Client: The target is a DUF951 domain-containing protein: MTGPQKFYLGDIVRMRKTHPCGSDRWEVLRVGMDFRIRCLGCGHLVMMPRRKFERAVRQVLGGPNRPPAEDTGTPAGAGS

The starting antibody Fv is: VH: EVQLQESGPSLVKPSQTLSLTCSVTGDSIRADSISWIRKFPGNKLEYMGYITKEGNTAYHPSLKSRISITRDTSKNQHYLQLSSVTTEDTATYYCANGNLYYWGEGTLVTVSA VL: DIVLTQSPATLSVTPGDSVSLSCRASQSIIDLLHWYQQKSHESPRLLIKYASESISGIPSRFSGSGSGTDFTLSINSVETEDFGMYFCQQNLKKISTFGGGTKLEIK

Computed backbone of the complex, before any changes:
Amino acid sequence: MTGPQKFYLGDIVRMRKTHPCGSDRWEVLRVGMDFRIRCLGCGHLVMMPRRKFERAVRQVLGGPNRPPAEDTGTPAGAGS
Amino acid sequence: EVQLQESGPSLVKPSQTLSLTCSVTGDSIRADSISWIRKFPGNKLEYMGYITKEGNTAYHPSLKSRISITRDTSKNQHYLQLSSVTTEDTATYYCANGNLYYWGEGTLVTVSA
Amino acid sequence: DIVLTQSPATLSVTPGDSVSLSCRASQSIIDLLHWYQQKSHESPRLLIKYASESISGIPSRFSGSGSGTDFTLSINSVETEDFGMYFCQQNLKKISTFGGGTKLEIK
């Protein structure tokens, strides 16, 4: 990937680690150099740097603001 | 292992405030949010709102002017207050954890003159 | 508001039948759809999370499928303890919504 992975407000992602509440689905509330995300299991809010977020994401599941491109749904951090 | 139990009055008069307590036992629920859900006569479920472990709340828009969800972490208790009740607030009230895996037994609250 | 429409409202079956219950969302909810069973005088019981993910302690005859707007709960070989109400629930929004329910009853 030659540039930053594209994330959009309202994206639902599956994170590599499960939150203590038992959920691994998170909503993206802020995109940029820092991300704000909300756990869908318990509502917990986390802020983290973009690079840390990109490493922590297992898969982008969808989102209301994603463009209708043919390659949507590709797991985050494409590659091995 | 995790148990939730609702308590409070079973009968409330119109215009009064409905006050319920959710008592929580078990280790894993202490790091979780608590949701309030009610079931109307006729089997319709309504998600009323939640409070997170950090104390942040969110409420159903139709209840926003009348609802308050609070907690006392030292007692492992969470509270629901619903002001200005009418007979349309008659329901079985449940508390549950954030992912709605653990539920209380529910308590029937009747609003009647 | 995201509306969840469950059908049928009532499903009458004989033990041993296999059945499918439908939940349709008014807009895409991705896979954020969860299924609950509620028997008379009991609290709701989580059966399936995230459309198709199993829950520990739930019999394997319960399975879920779907994504986006159309979701199905399947019960293979209904048992007598399965009769009761079934609800779907979405948590895409902070304040979630439930479907109107399907009553599974003995024929």
């Amino acid at each position: 990937m030659t540039g930053p992975q594209k994330f959009y407000l309202g994206d639902i992602v599956r994170m590599r680690k499960t939150h203590p509440c038992g959920s691994d689905r998170w909503e993206v509330l802020r995109v940029g150099m820092d991300f704000r995300i909300r756990c869908l299991g318990c509502g917990h809010l986390v802020m983290m740097p973009r690079r840390k977020f990109e490493r922590a994401v297992r898969q982008v599941l969808g989102g209301p603001n994603r463009p209708p491109a043919e390659d949507t749904g590709t797991p985050a951090g494409a590659g091995s | 292992e995790v148990q939730l139990q609702e308590s409070g009055p079973s009968l409330v008069k119109p215009s009064q405030t409905l006050s319920l307590t959710c008592s929580v036992t078990g280790d894993s629920i202490r790091a979780d949010s608590i949701s309030w859900i009610r079931k109307f006569p006729g089997n319709k479920l309504e998600y009323m709102g939640y409070i997170t472990k950090e104390g942040n709340t969110a409420y159903h828009p139709s209840l926003k002017s009348r609802i308050s969800i609070t907690r006392d972490t030292s007692k492992n208790q969470h509270y629901l207050q619903l002001s200005s009740v009418t007979t349309e607030d008659t329901a079985t009230y449940y508390c549950a954890n954030g992912n709605l895996y653990y539920w209380g037994e529910g308590t029937l609250v009747t609003v009647s003159a | 508001d995201i509306v969840l429409t469950q059908s049928p409202a009532t499903l009458s079956v004989t033990p041993g039948d296999s059945v499918s219950l439908s939940c349709r969302a008014s807009q895409s909810i991705i896979d954020l759809l969860h299924w609950y069973q509620q028997k008379s005088h009991e609290s709701p019981r989580l059966l399936i999370k995230y459309a198709s993910e199993s829950i520990s302690g739930i019999p394997s005859r319960f399975s879920g499928s779907g994504s986006g707007t159309d979701f199905t709960l399947s019960i293979n070989s209904v048992e007598t303890e399965d009769f009761g109400m079934y609800f779907c629930q979405q948590n895409l929004k902070k304040i979630s919504t439930f479907g109107g329910g399907t009553k599974l009853e003995i024929k």

Consultant: All structures and outcomes here are computed predictions, and none comes from an experiment.

Client: Numbering each chain sequentially, what does light Y50V do?

Consultant: Predicted binding is much weaker. Light Y50 hydrogen-bonds to target S23 and lies against target R25, while the valine variant has no reliable placement. A short, branched side chain probably cannot replace the ring's broad contact with arginine.

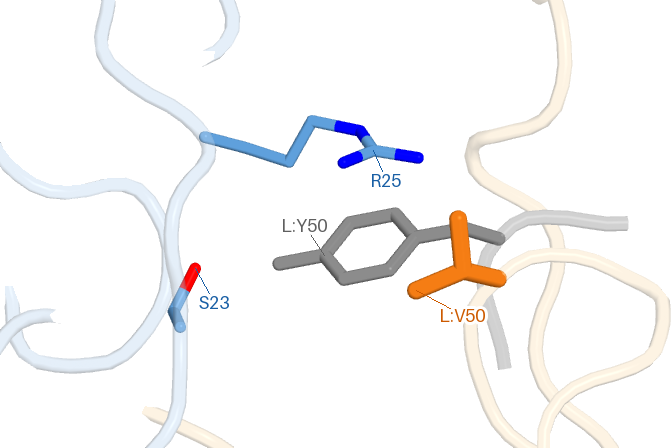
Light Y50V near target S23 and R25, with the old side chain gray, the new one orange and target residues blue. In every panel, a dashed line is a polar contact in that particular model; a bond that most other predictions lack is treated as absent in the text.

Client: What about heavy S33D?

Consultant: By the model, it is far less likely to bind. The serine touches target C42 and hydrogen-bonds to its backbone. With aspartate, the complex is uncertain, perhaps because a larger, charged group fits poorly so near the target's main chain.

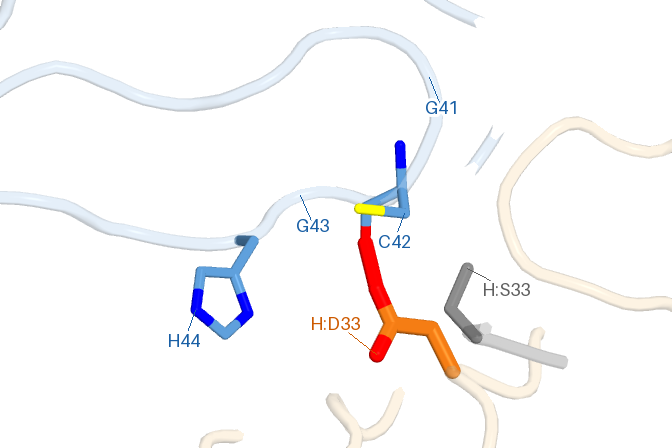
Heavy S33D beside target G41, C42, G43 and H44.

Client: And light K93M?

Consultant: Predicted binding is essentially unchanged. Lysine and methionine both only graze target R38, so the charge seems to matter little here. The starting design remains the running best.

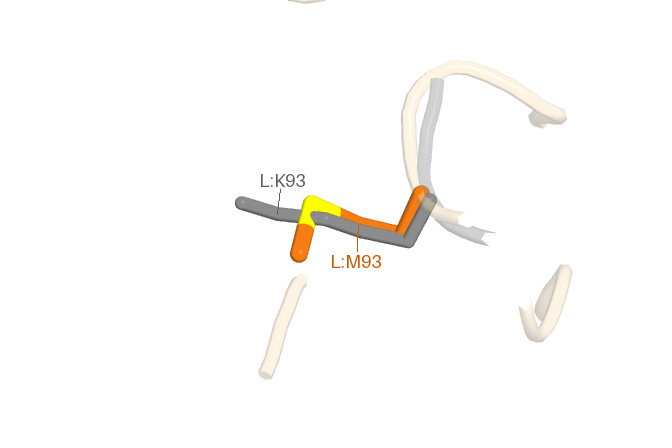
Light K93M, with no target residue near enough to show.

Client: How does light D31R fare?

Consultant: It makes predicted binding far weaker. Light D31 forms a salt bridge with target R25, and the variant finds no dependable pose. Arginine presumably turns that attraction into repulsion.

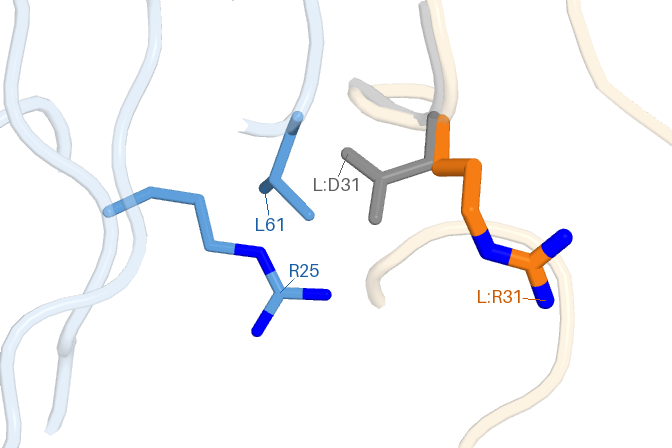
Light D31R overlaid on the earlier design's pose, with target R25 and L61.

Client: And light D31S, at the same position?

Consultant: This too is much less likely to bind, by the model, and its placement is unresolved. Serine brings no positive charge, so losing the salt bridge to target R25 appears costly even without repulsion.

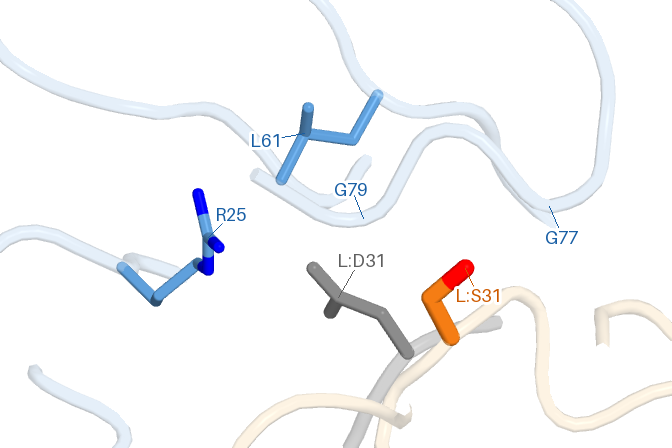
Light D31S with target R25, L61, G77 and G79.

Client: What comes of heavy E54D + heavy G98S + light Y50R?

Consultant: Predicted binding falls sharply. In the running best, heavy E54 touches and hydrogen-bonds to target H44, heavy G98 skims target G41, and light Y50 meets target S23 and R25. The variant has no trustworthy pose. A shorter acid or an arginine facing R25 could hurt, but this round cannot separate the causes.

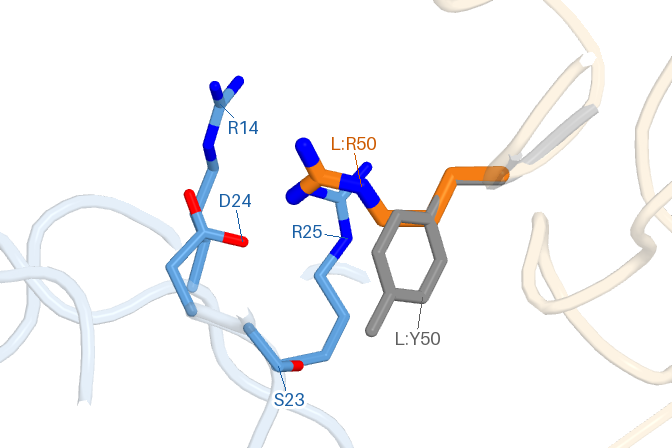
Light Y50R overlaid on the earlier design's pose, with target R14, S23, D24 and R25.

Client: Next, heavy Y50R + heavy G98V + light D31S?

Consultant: The model rates it far less likely to bind, with no settled pose. The original heavy residues only brush the target, Y50 at R38 and G98 at G41. Light D31S removes the salt bridge to target R25 and is very damaging alone, so we learn little about its companions.

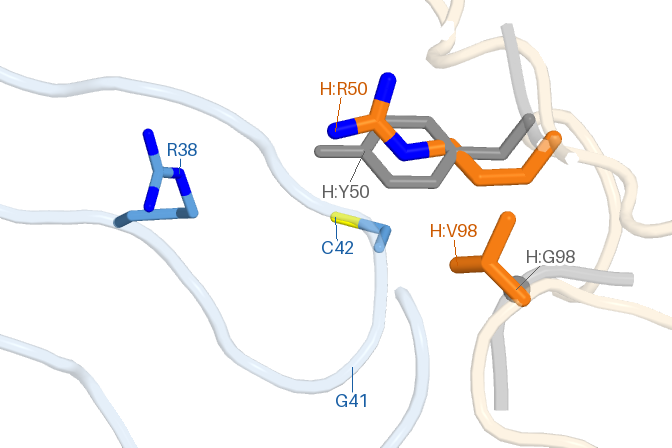
Heavy G98V and heavy Y50R near target R38, G41 and C42.

Client: What happens with heavy I29K + heavy N56D + light K94E?

Consultant: Predicted binding is much weaker. Heavy 56 goes from grazing target L45 to resting on it and forming a salt bridge with target R36. Light 94 trades simple contact with target R38 for a salt bridge, and heavy 29 has no stable contact either way. These contacts look favorable and do not explain the loss.

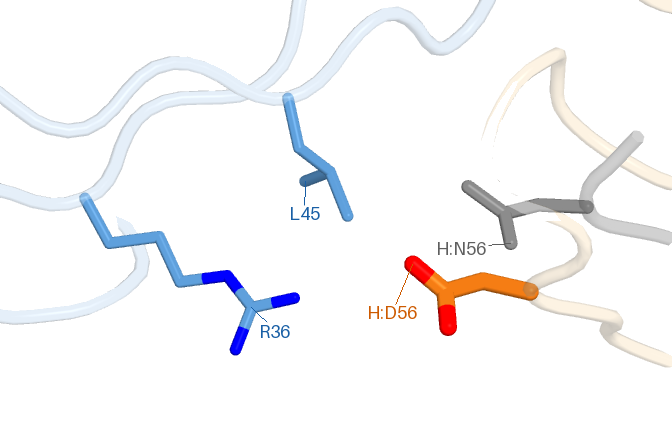
Heavy N56D with target R36 and L45.

Client: And light L32R alone?

Consultant: It is far less likely to bind, according to the model, which cannot place it reliably. The leucine nestles among target I12, R25 and L40. Arginine would probably force a charge into a largely greasy spot beside another positive residue.

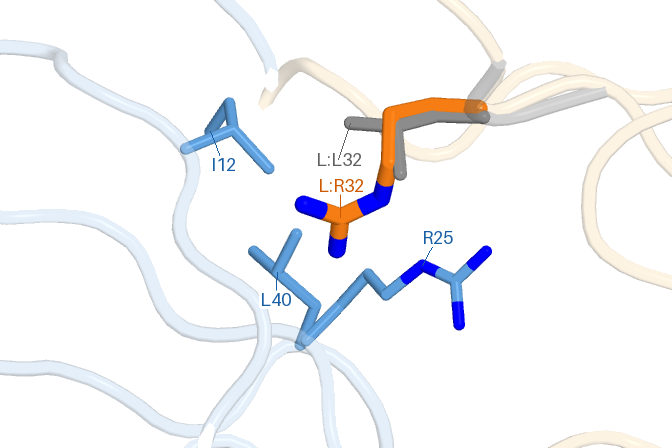
Light L32R overlaid on the earlier design's pose, with target I12, R25 and L40.

Client: What about heavy S33P + heavy T52R + light E53M?

Consultant: Predicted binding weakens greatly. Proline still touches target C42 but lacks serine's hydrogen bond, and methionine gives up the salt bridge to target R25. Heavy E54 also loses target H44. Heavy R52 keeps contact with target G43 and adds a backbone hydrogen bond, and heavy I29 reaches target P20, but these gains apparently cannot compensate.

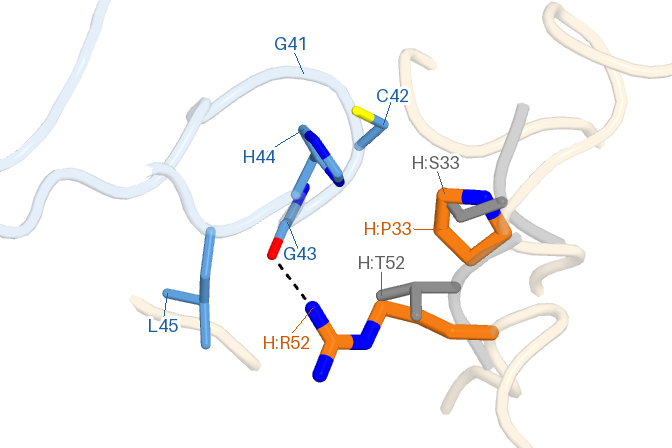
Heavy T52R and heavy S33P along target G41 to L45.

Client: How does heavy S33N do?

Consultant: By the model, binding is far less likely. Asparagine keeps a hydrogen bond to the backbone of target C42 but loses serine's snug fit. Heavy T52 parts from target G43, and heavy E54 from target H44. The extra bulk may push this whole stretch away.

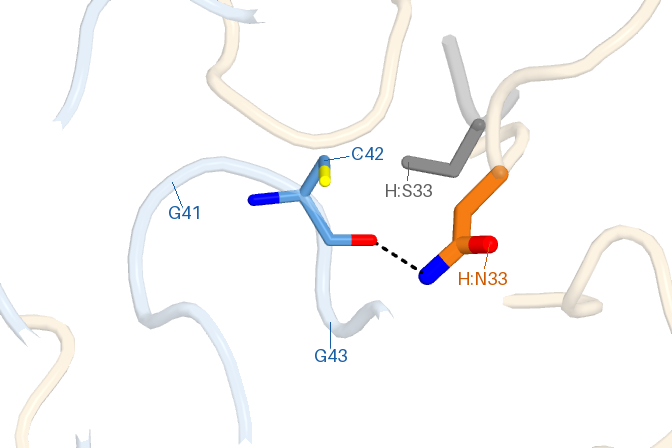
Heavy S33N beside target G41, C42 and G43.

Client: And light I30Y?

Consultant: Predicted binding is stronger, and this becomes the running best. Tyrosine keeps isoleucine's contacts with target I12, L61 and G62 and adds a hydrogen bond to the backbone of target G63. Its ring seems to cover the hydrophobic patch while its hydroxyl reaches the loop beyond.

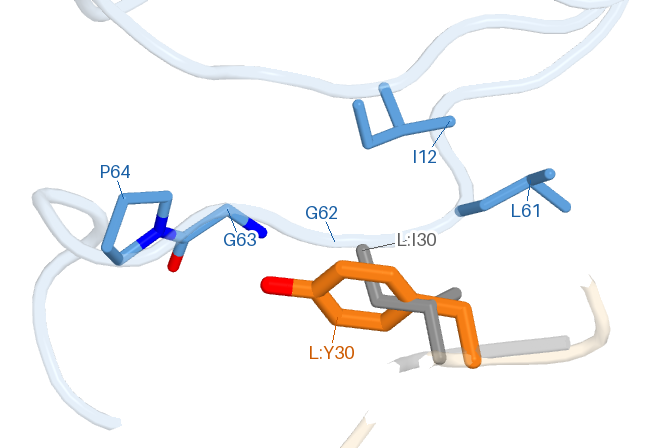
Light I30Y with target I12 and L61 to P64.

Client: From there, heavy S33N + heavy Y50R + light Y30H?

Consultant: Predicted binding drops far below the running best. Histidine retains target I12 and G62 but loses L61 and the bond to G63. Heavy N33 touches target C42 without a hydrogen bond, and heavy R50 loses tyrosine's faint contacts with target R38 and G43. Nearby contacts loosen too, including heavy T52 with target G43. S33N is harmful alone, so the others' share is unclear.

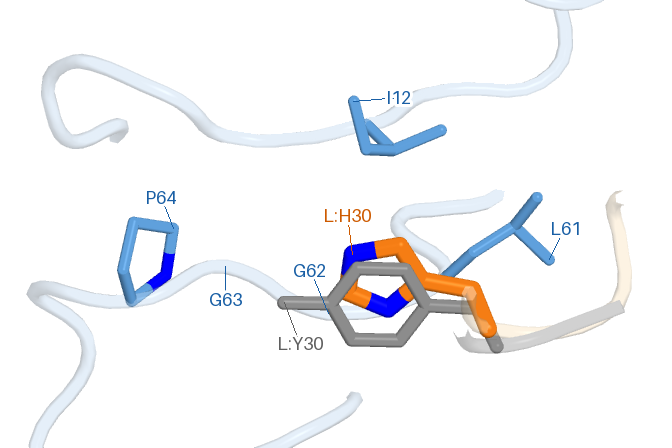
Light Y30H with target I12 and L61 to P64.

Client: What does light Y50D give?

Consultant: It is less likely to bind, by the model. Aspartate still touches target R25 but loses the bond to S23 and sits near the like-charged target D24, a plausible source of repulsion. Light K49 gains a hydrogen bond to the backbone of target G22, while light L32 slips off target I12.

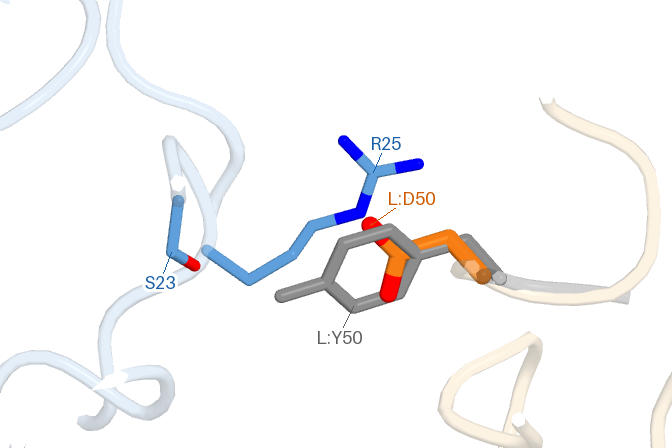
Light Y50D near target S23 and R25.

Client: And heavy N99P?

Consultant: The model finds it more likely to bind, so it joins light I30Y in the running best. Asparagine hydrogen-bonds to the backbone of target C21, and its own backbone bonds to that of target G41. Proline instead presses against both residues, while heavy I29 gains contact with target P20 and heavy Y101 with target G22. A rigid, close fit seems worth more here than those bonds.

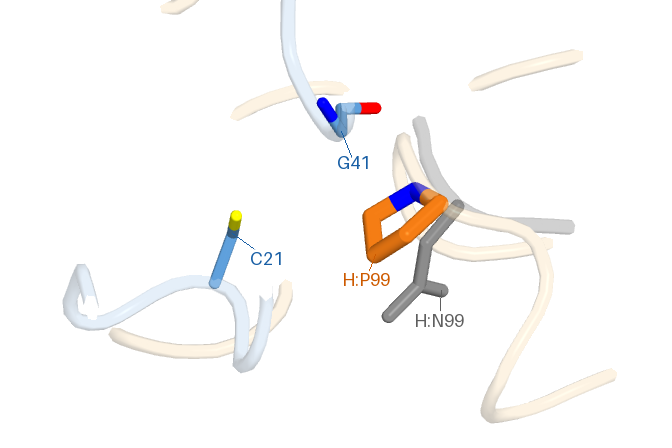
Heavy N99P with target C21 and G41.

Client: What about heavy I29K + heavy Y101E + light Y50H?

Consultant: Predicted binding strengthens, and all three carry into the running best. Heavy K29 only grazes target P20, heavy E101 loses tyrosine's contact with target G22, and light H50 stays against target R25 without the bond to S23. These thinner contacts do not explain the gain, and no single mutation can be credited.

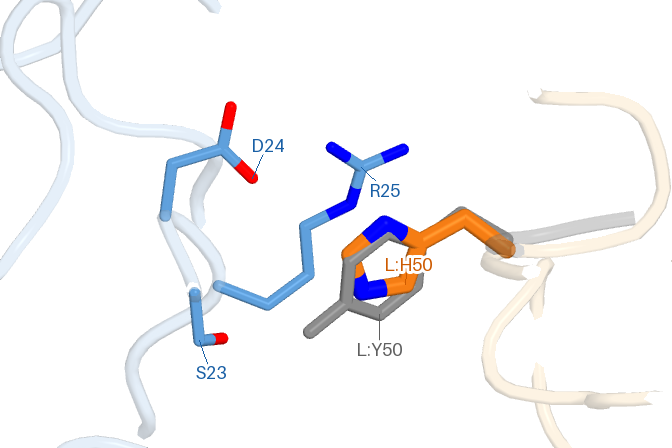
Light Y50H near target S23, D24 and R25.

Client: And light H50K?

Consultant: Predicted binding is far weaker, with no convincing pose. Histidine offers target R25 a flat, mostly neutral ring, whereas lysine is flexible and positive. Taken with the valine, arginine and aspartate variants, this suggests the position prefers an aromatic ring.

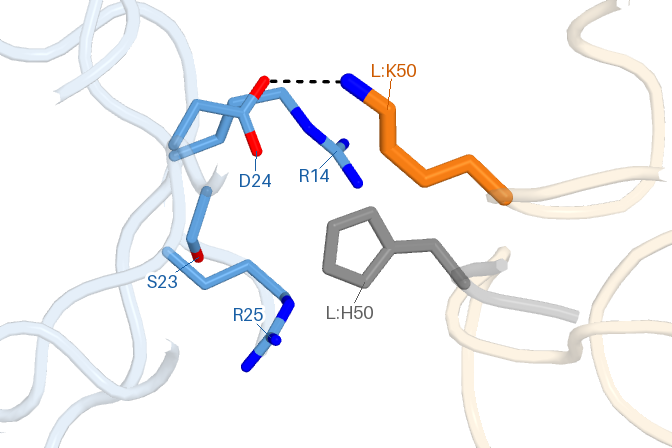
Light H50K with target R14, S23, D24 and R25.

Client: Which design is best overall?

Consultant: The one with heavy I29K + heavy N99P + heavy Y101E + light I30Y + light Y50H. By the model, it is far more likely to bind than the start, and its interface is confidently predicted. Its sequence is: VH: EVQLQESGPSLVKPSQTLSLTCSVTGDSKRADSISWIRKFPGNKLEYMGYITKEGNTAYHPSLKSRISITRDTSKNQHYLQLSSVTTEDTATYYCANGPLEYWGEGTLVTVSA VL: DIVLTQSPATLSVTPGDSVSLSCRASQSIYDLLHWYQQKSHESPRLLIKHASESISGIPSRFSGSGSGTDFTLSINSVETEDFGMYFCQQNLKKISTFGGGTKLEIK

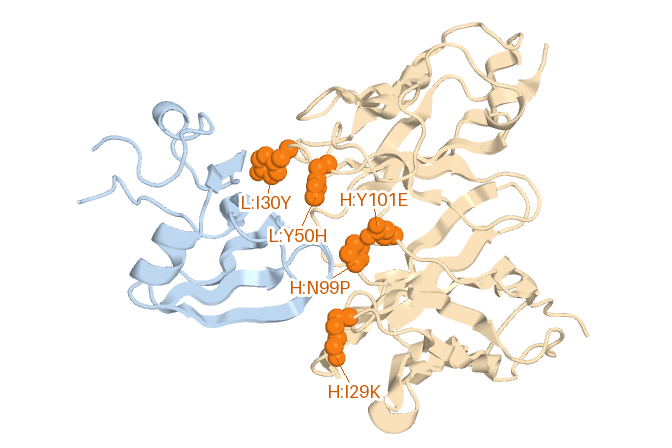
The final complex, with the target pale blue, the binder pale orange and side chains that differ from the start as orange spheres.

Client: So what does this target want from a binder?

Consultant: The predictions favor surrounding target R25 with the acids light D31 and E53, a ring at light 50 and the hydrophobic light L32, though E53 is never changed alone. They also favor tyrosine at light 30, covering target I12, L61 and G62 and bonding to the backbone of G63. Light N91, L92 and K94 add contacts with target L40, I12 and R38, respectively.

On the heavy chain, they favor a close fit: proline at 99 against target C21 and G41, and a small serine at 33 bonding to the backbone of C42, with T52 and E54 holding G43 and H44.

They argue against positive charges near target R25, removing the acid at light 31, an acid beside target D24, and larger residues at heavy 33. Extra salt bridges alone do not guarantee stronger predicted binding.